Reshaping a minibinder against a TlpA family reductase

A tryptophan stands just ahead of the cysteine-proline-proline-cysteine motif in our target, a TlpA family protein disulfide reductase from a Vulcanimicrobiota bacterium. Facing it is a three-helix minibinder of 77 residues.

Target: MPRALVIAALVFLSGCYNAPDPGKAGNGGGPGALAGAPAQSFDVRRTDGRTDSLARHRGQVVLMNLWATWCPPCREEMPALQRFARENAGKVVVLGVDQGESSAAAAAFARQFGVTFPILVDEQQQYGRAYQGIGLPTTVIVARDGRVVRGIDGALTLEQMRAAVAPALAAK

Starting binder: MTTLKEVIKESDRYFYLIWYAKTLEDVLRYGNEWLAVLRKARDENPDDPEVLENVAAFIEAAYGGMRYRLGYLIRNQ

The two are predicted to dock like this:
């Protein structure tokens, strides 16, 4: 099992290769993630029961991450995403948007990984239909003015997350 | 008696088995094996809310992962 996990992890880390280099790559994600487009927003519940949406974070740089509990690259990405959220508190809002699952499932996952950023429960996959590219995870960067900066397919490392938001943080 | 730690460990394994399964038969076999582990844990721990909550979440994940991988294999046949 450890050798099989290492081989799968090495193939899977090379599979993070599905995530283009954020500093050099073109736009990933679905049609709603085209650079320059006004971000589409849908009201959903957070795992804490409160209503939230992408539009409520207008004025802030947003890193929106589409994921599901059954997605291994999503699960592997979560520690880096949690660290990114902590390091950028006050500068970047991180939103984890769970695709097509119950609030209870999303909450259990968040607890398992010690996630403290908001988890939006997209049971009806409204964000998924608007933003998801070739699969999960999908990351979308939204500028302070509510326009999409870019979409990115595949799992990101912490360094790739920093690179992805840097243009939005530098802009006004 | 199956512990939460054992459930998490087994579930981590099945996430990968299903994600990388190459045949519809393997997806269904791994999914059924995982569900059997989860049902056993639920049945052995009827009064442990932490186990029950996590098992319910893993059952939902098992169906989600199976649907995703079956769809992928069917489209790419």

Every structure and binding outcome here comes from computer prediction, and none is measured. Each design makes its swaps in the current lead, the best binder so far, beginning with the starting sequence.

1. Do E53R and E60I leave predicted binding better or worse than the current lead's? Worse. In the binder's third helix, E53 forms a salt bridge with target R111, and E60 hydrogen-bonds to target S102, despite lying near the like-charged E101. Arginine reverses the first charge and isoleucine cannot make those hydrogen bonds. The variant has no reliable placement, and either swap could be responsible.

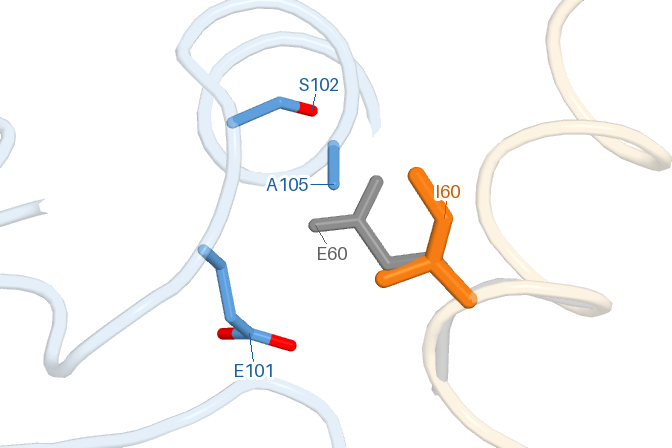
E60I on the earlier pose near target E101, S102 and A105, with the old side chain gray, the new one orange and target residues blue. In every panel, a dashed line is a polar contact in that particular model; only those that persist from model to model count as bonds in the text.

2. Would you expect Y16S and E60S to help the binder engage the target? No, they should hinder it, by prediction. Binder Y16, in the first helix, rests against target P72 and E76 and hydrogen-bonds to the latter. Serine keeps a hydroxyl but loses the ring, and at position 60 it may be too short to reach target S102. The docking becomes uncertain.

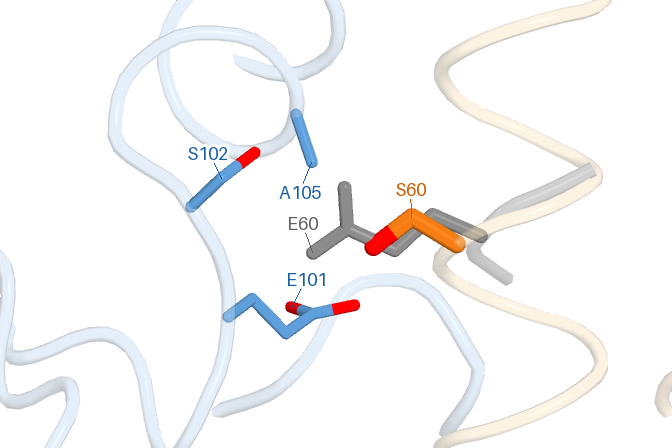
E60S beside target E101, S102 and A105.

3. Can the variant with E60M and Y68L out-bind the current lead? No, it is predicted to fall short. Binder Y68, in the third helix, lies against that tryptophan, target W70. Leucine offers no aromatic face, and methionine is a poor substitute for E60's hydrogen-bonding carboxylate. Without a dependable pose, we cannot say which matters more.

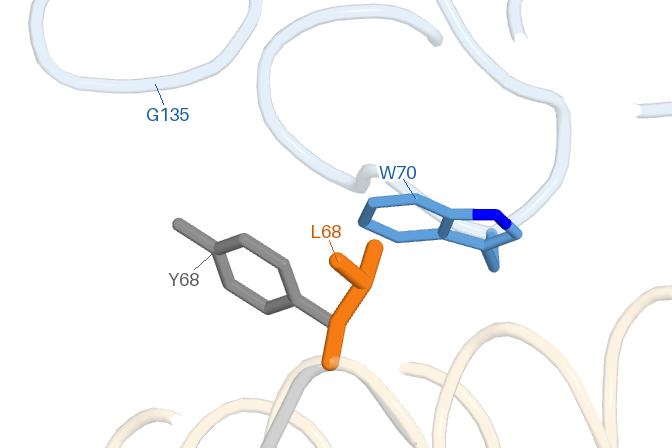
Y68L on the earlier pose, with target W70 and G135.

4. After R13V and G65M, does the binder hold the target more or less avidly? Less avidly, the model suggests. Binder R13, in the first helix, has no lasting target contact, while G65, in the third, grazes target W70. Methionine may crowd that ring, and valine favors helices less than arginine does, but no clear arrangement emerges to test either idea.

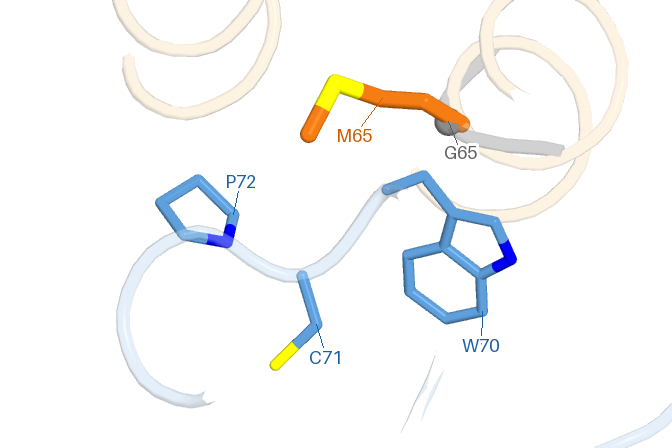
G65M on the earlier pose, with target W70, C71 and P72.

5. Is predicted binding better or worse with F15Y and E60D? Worse. Binder F15, in the first helix, nestles against target W70 and R75. Tyrosine adds only a hydroxyl, and aspartate shortens E60 by only one carbon, yet the fit becomes unreliable. Perhaps the hydroxyl lacks room, or the shorter acid misses target S102.

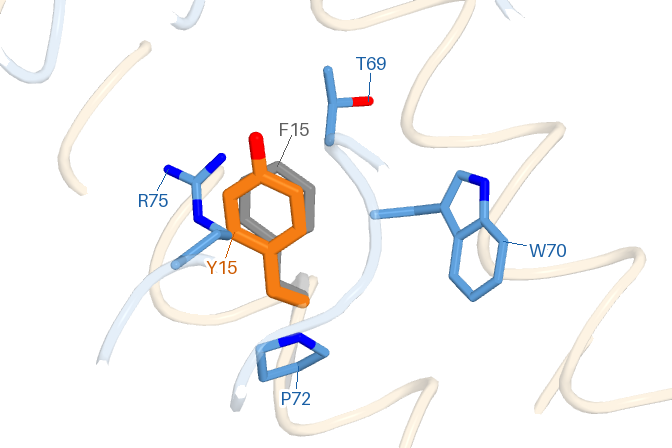
F15Y on the earlier pose, with target T69, W70, P72 and R75.

6. Should W19F and E60Y help engagement? No, they are expected to hinder it. Binder W19, in the first helix, spans target W70, C71, P72 and P73. Phenylalanine has less surface to cover that stretch, while tyrosine puts a bulky ring where E60 meets target S102. Either could explain why no convincing complex appears.

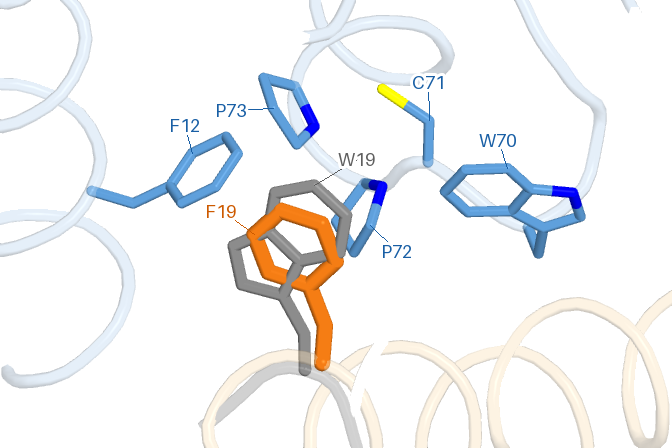
W19F on the earlier pose, with target F12, W70, C71, P72 and P73.

7. Can F15R with W19M beat the current lead? No, its predicted binding falls short. Two binder rings around target W70 disappear together, and the new arginine would bring positive charge close to target R75. Both are plausible costs, though the variant's position is too uncertain to show them.

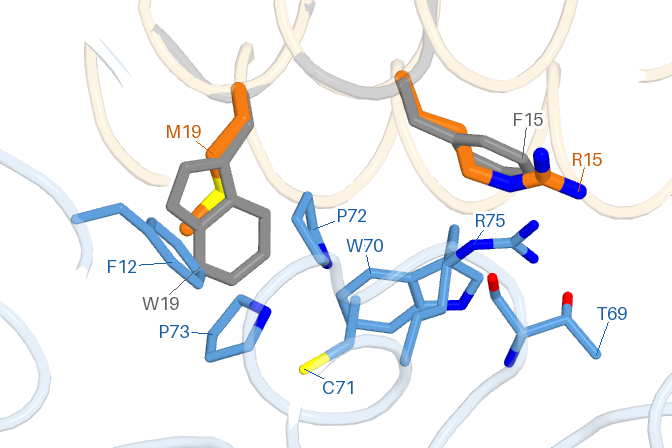
W19M and F15R on the earlier pose, with target F12, T69, W70 through P73, and R75.

8. After D12T and R13H, is binding more or less avid? Less avid, as modelled. Binder D12, in the first helix, forms a salt bridge with target R75, which neutral threonine cannot do. Since binder R13 has no regular partner, the lost charge is the likelier reason for the unsettled docking, although the swaps are not separated.

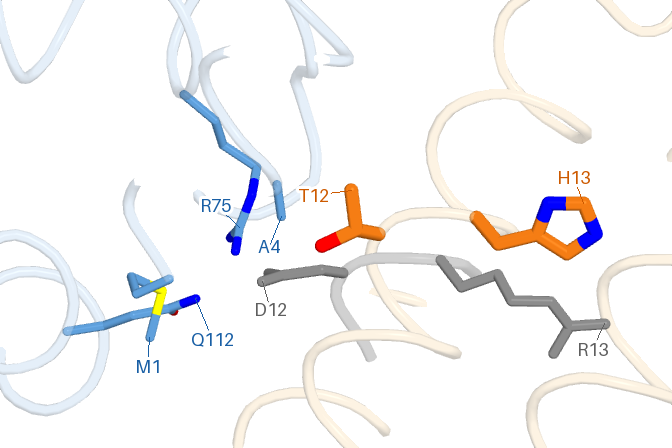
D12T and R13H, with target M1, A4, R75 and Q112.

9. Do Y30W and Y68H leave predicted binding better or worse? Better, and this design becomes the current lead. Binder H68 keeps a ring against target W70, as the tyrosine did, while position 30, in the second helix, has no consistent target contact before or after. The binder shifts its pose, but the contacts do not explain the gain or assign it to either swap.

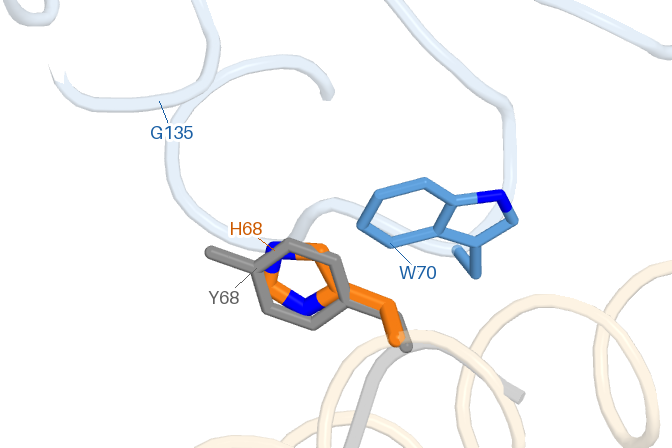
Y68H beside target W70 and G135.

10. Would you expect F15E and E60F to help? No, they should hinder engagement badly, according to the prediction. Glutamate might seem to suit target R75, but it removes the binder ring lying against both that arginine and W70. Phenylalanine meanwhile cannot make E60's hydrogen bonds to target S102. No trustworthy pose remains.

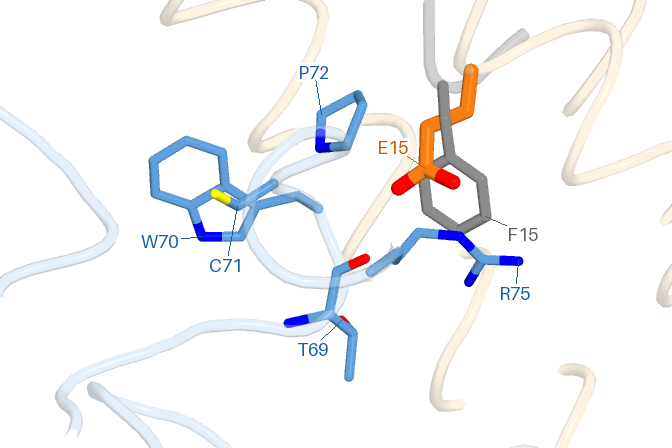
F15E among target T69, W70, C71, P72 and R75.

11. Can the variant with F15Y and A61F out-bind the current lead? No, it is predicted to fall far short. Binder A61, in the third helix, just brushes target T69, W70 and E101, so a phenyl ring may not fit. The docking is again unresolved, and F15Y, paired with another swap both times it appears, could also contribute.

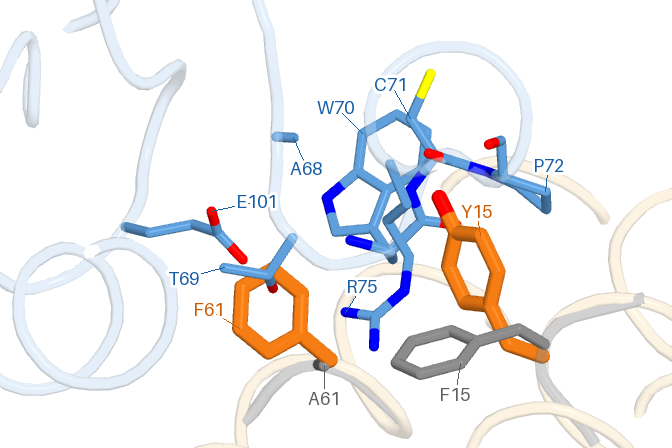
F15Y and A61F on the earlier pose, with target A68 through P72, R75 and E101.

12. After D12S, does the binder bind more or less avidly? Far less avidly, the model says. This swap alone removes the charge that pairs with target R75, and the binder no longer finds a definite position. Together with the threonine result, this suggests that the salt bridge is an anchor a small hydroxyl cannot replace.

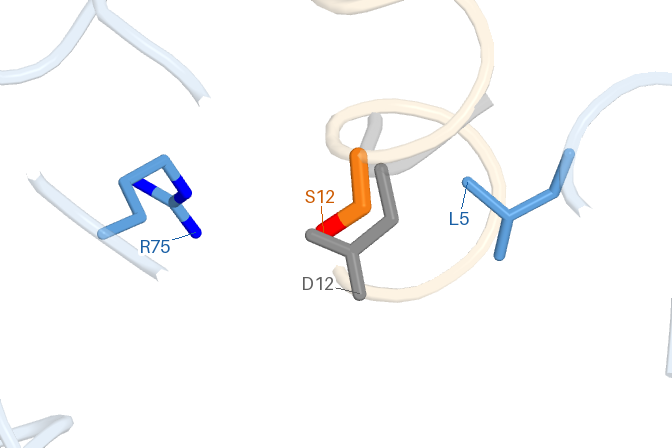
D12S on the earlier pose, with target L5 and R75.

13. Is predicted binding better or worse with R39E? Better, making this the current lead. Binder R39, in the second helix, has no stable partner, whereas glutamate forms a salt bridge with target R3. The pose shifts, and binder L28, L35 and A61 gain contact with target V11, R3 and T69, respectively. The charge reversal seems to draw the target's N-terminal helix into the interface.

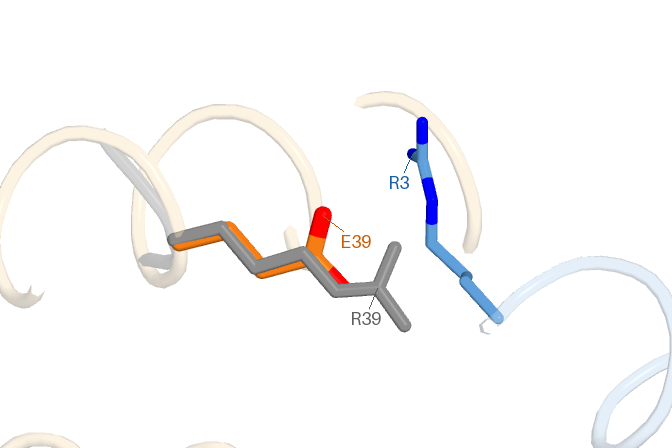
R39E beside target R3, with the old binder laid onto the new pose.

14. Should E53R help the binder engage the target? No, it is expected to hinder engagement. The salt bridge to target R111 gives way to two positive charges side by side. Binder I74 picks up contact with target G15, apparently too little to compensate. Taken alone this time, the swap argues for an acid at position 53.

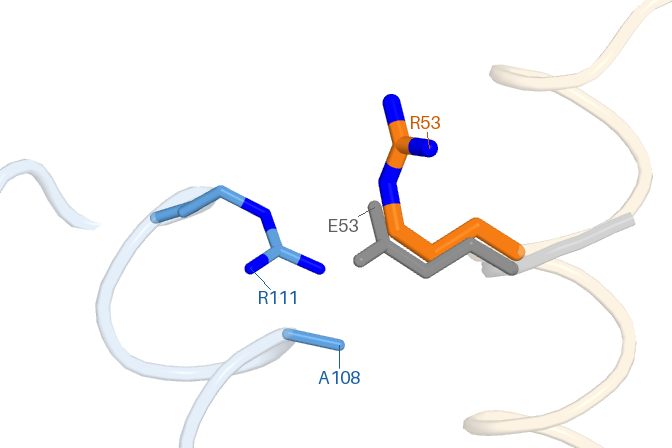
E53R near target A108 and R111.

15. Can A36D with F58Y out-bind the current lead? Yes, by a wide predicted margin, and both swaps carry forward. Binder A36, in the second helix, only skims target R3, but aspartate adds another salt bridge to it. In the third helix, F58 lightly touches target R75 and Q112, while tyrosine leans on target F109 and hydrogen-bonds to Q112. Binder F15, A57 and A61 also close around F109, though binder L28 leaves target V11 and A61 leaves target T69 and W70. Both swaps look useful, and we cannot divide the credit.

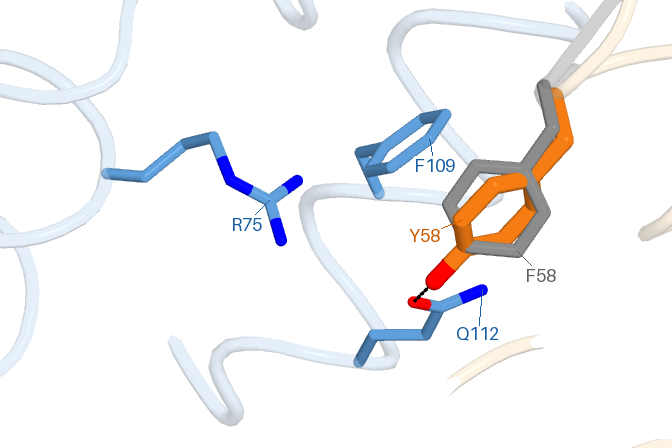
F58Y among target R75, F109 and Q112.

16. After L35V and N54H, is binding more or less avid? Less avid, by prediction, so the current lead stays. In the binder's second helix, V35 still touches target R3, as leucine does. In the third, H54 loses asparagine's faint contact with target A108, while binder R67 gains a backbone hydrogen bond with target S14. These small differences do not clearly explain the decline.

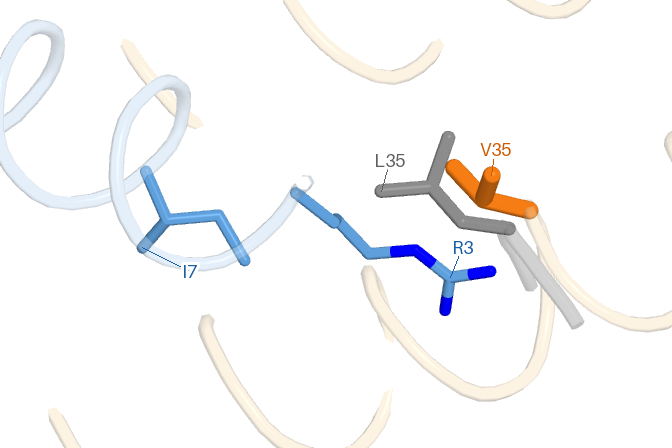
L35V near target R3 and I7.

The best design overall is design 15, carrying Y30W, A36D, R39E, F58Y and Y68H. Its interface is modelled with confidence, and its predicted binding is far better than the starting binder's.

Final binder: MTTLKEVIKESDRYFYLIWYAKTLEDVLRWGNEWLDVLEKARDENPDDPEVLENVAAYIEAAYGGMRHRLGYLIRNQ

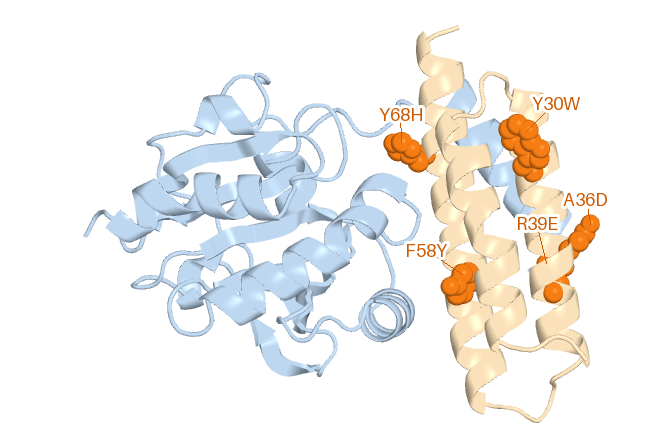
The final complex, with the target pale blue, the binder pale orange and the changed side chains as orange spheres.

So what does this target want? The predictions favor acids facing its arginines: binder D12 for R75, E53 for R111, and D36 and E39 for R3. Single swaps support positions 12, 39 and 53 directly.

They also favor rings around the target's W70 and neighboring prolines, supplied by binder F15, Y16, W19 and H68, along with Y58 against target F109 and Q112, and E60 hydrogen-bonded to target S102. This evidence comes from paired swaps and is less certain. Binder Y63, M66, R67, L70 and I74 add packing along the target's N-terminal helix, though none is varied.

The predictions argue against neutralizing binder D12 or putting arginine at 39 or 53. More tentatively, they discourage replacing F15, Y16, W19 or E60, and adding bulk at binder positions 61 and 65.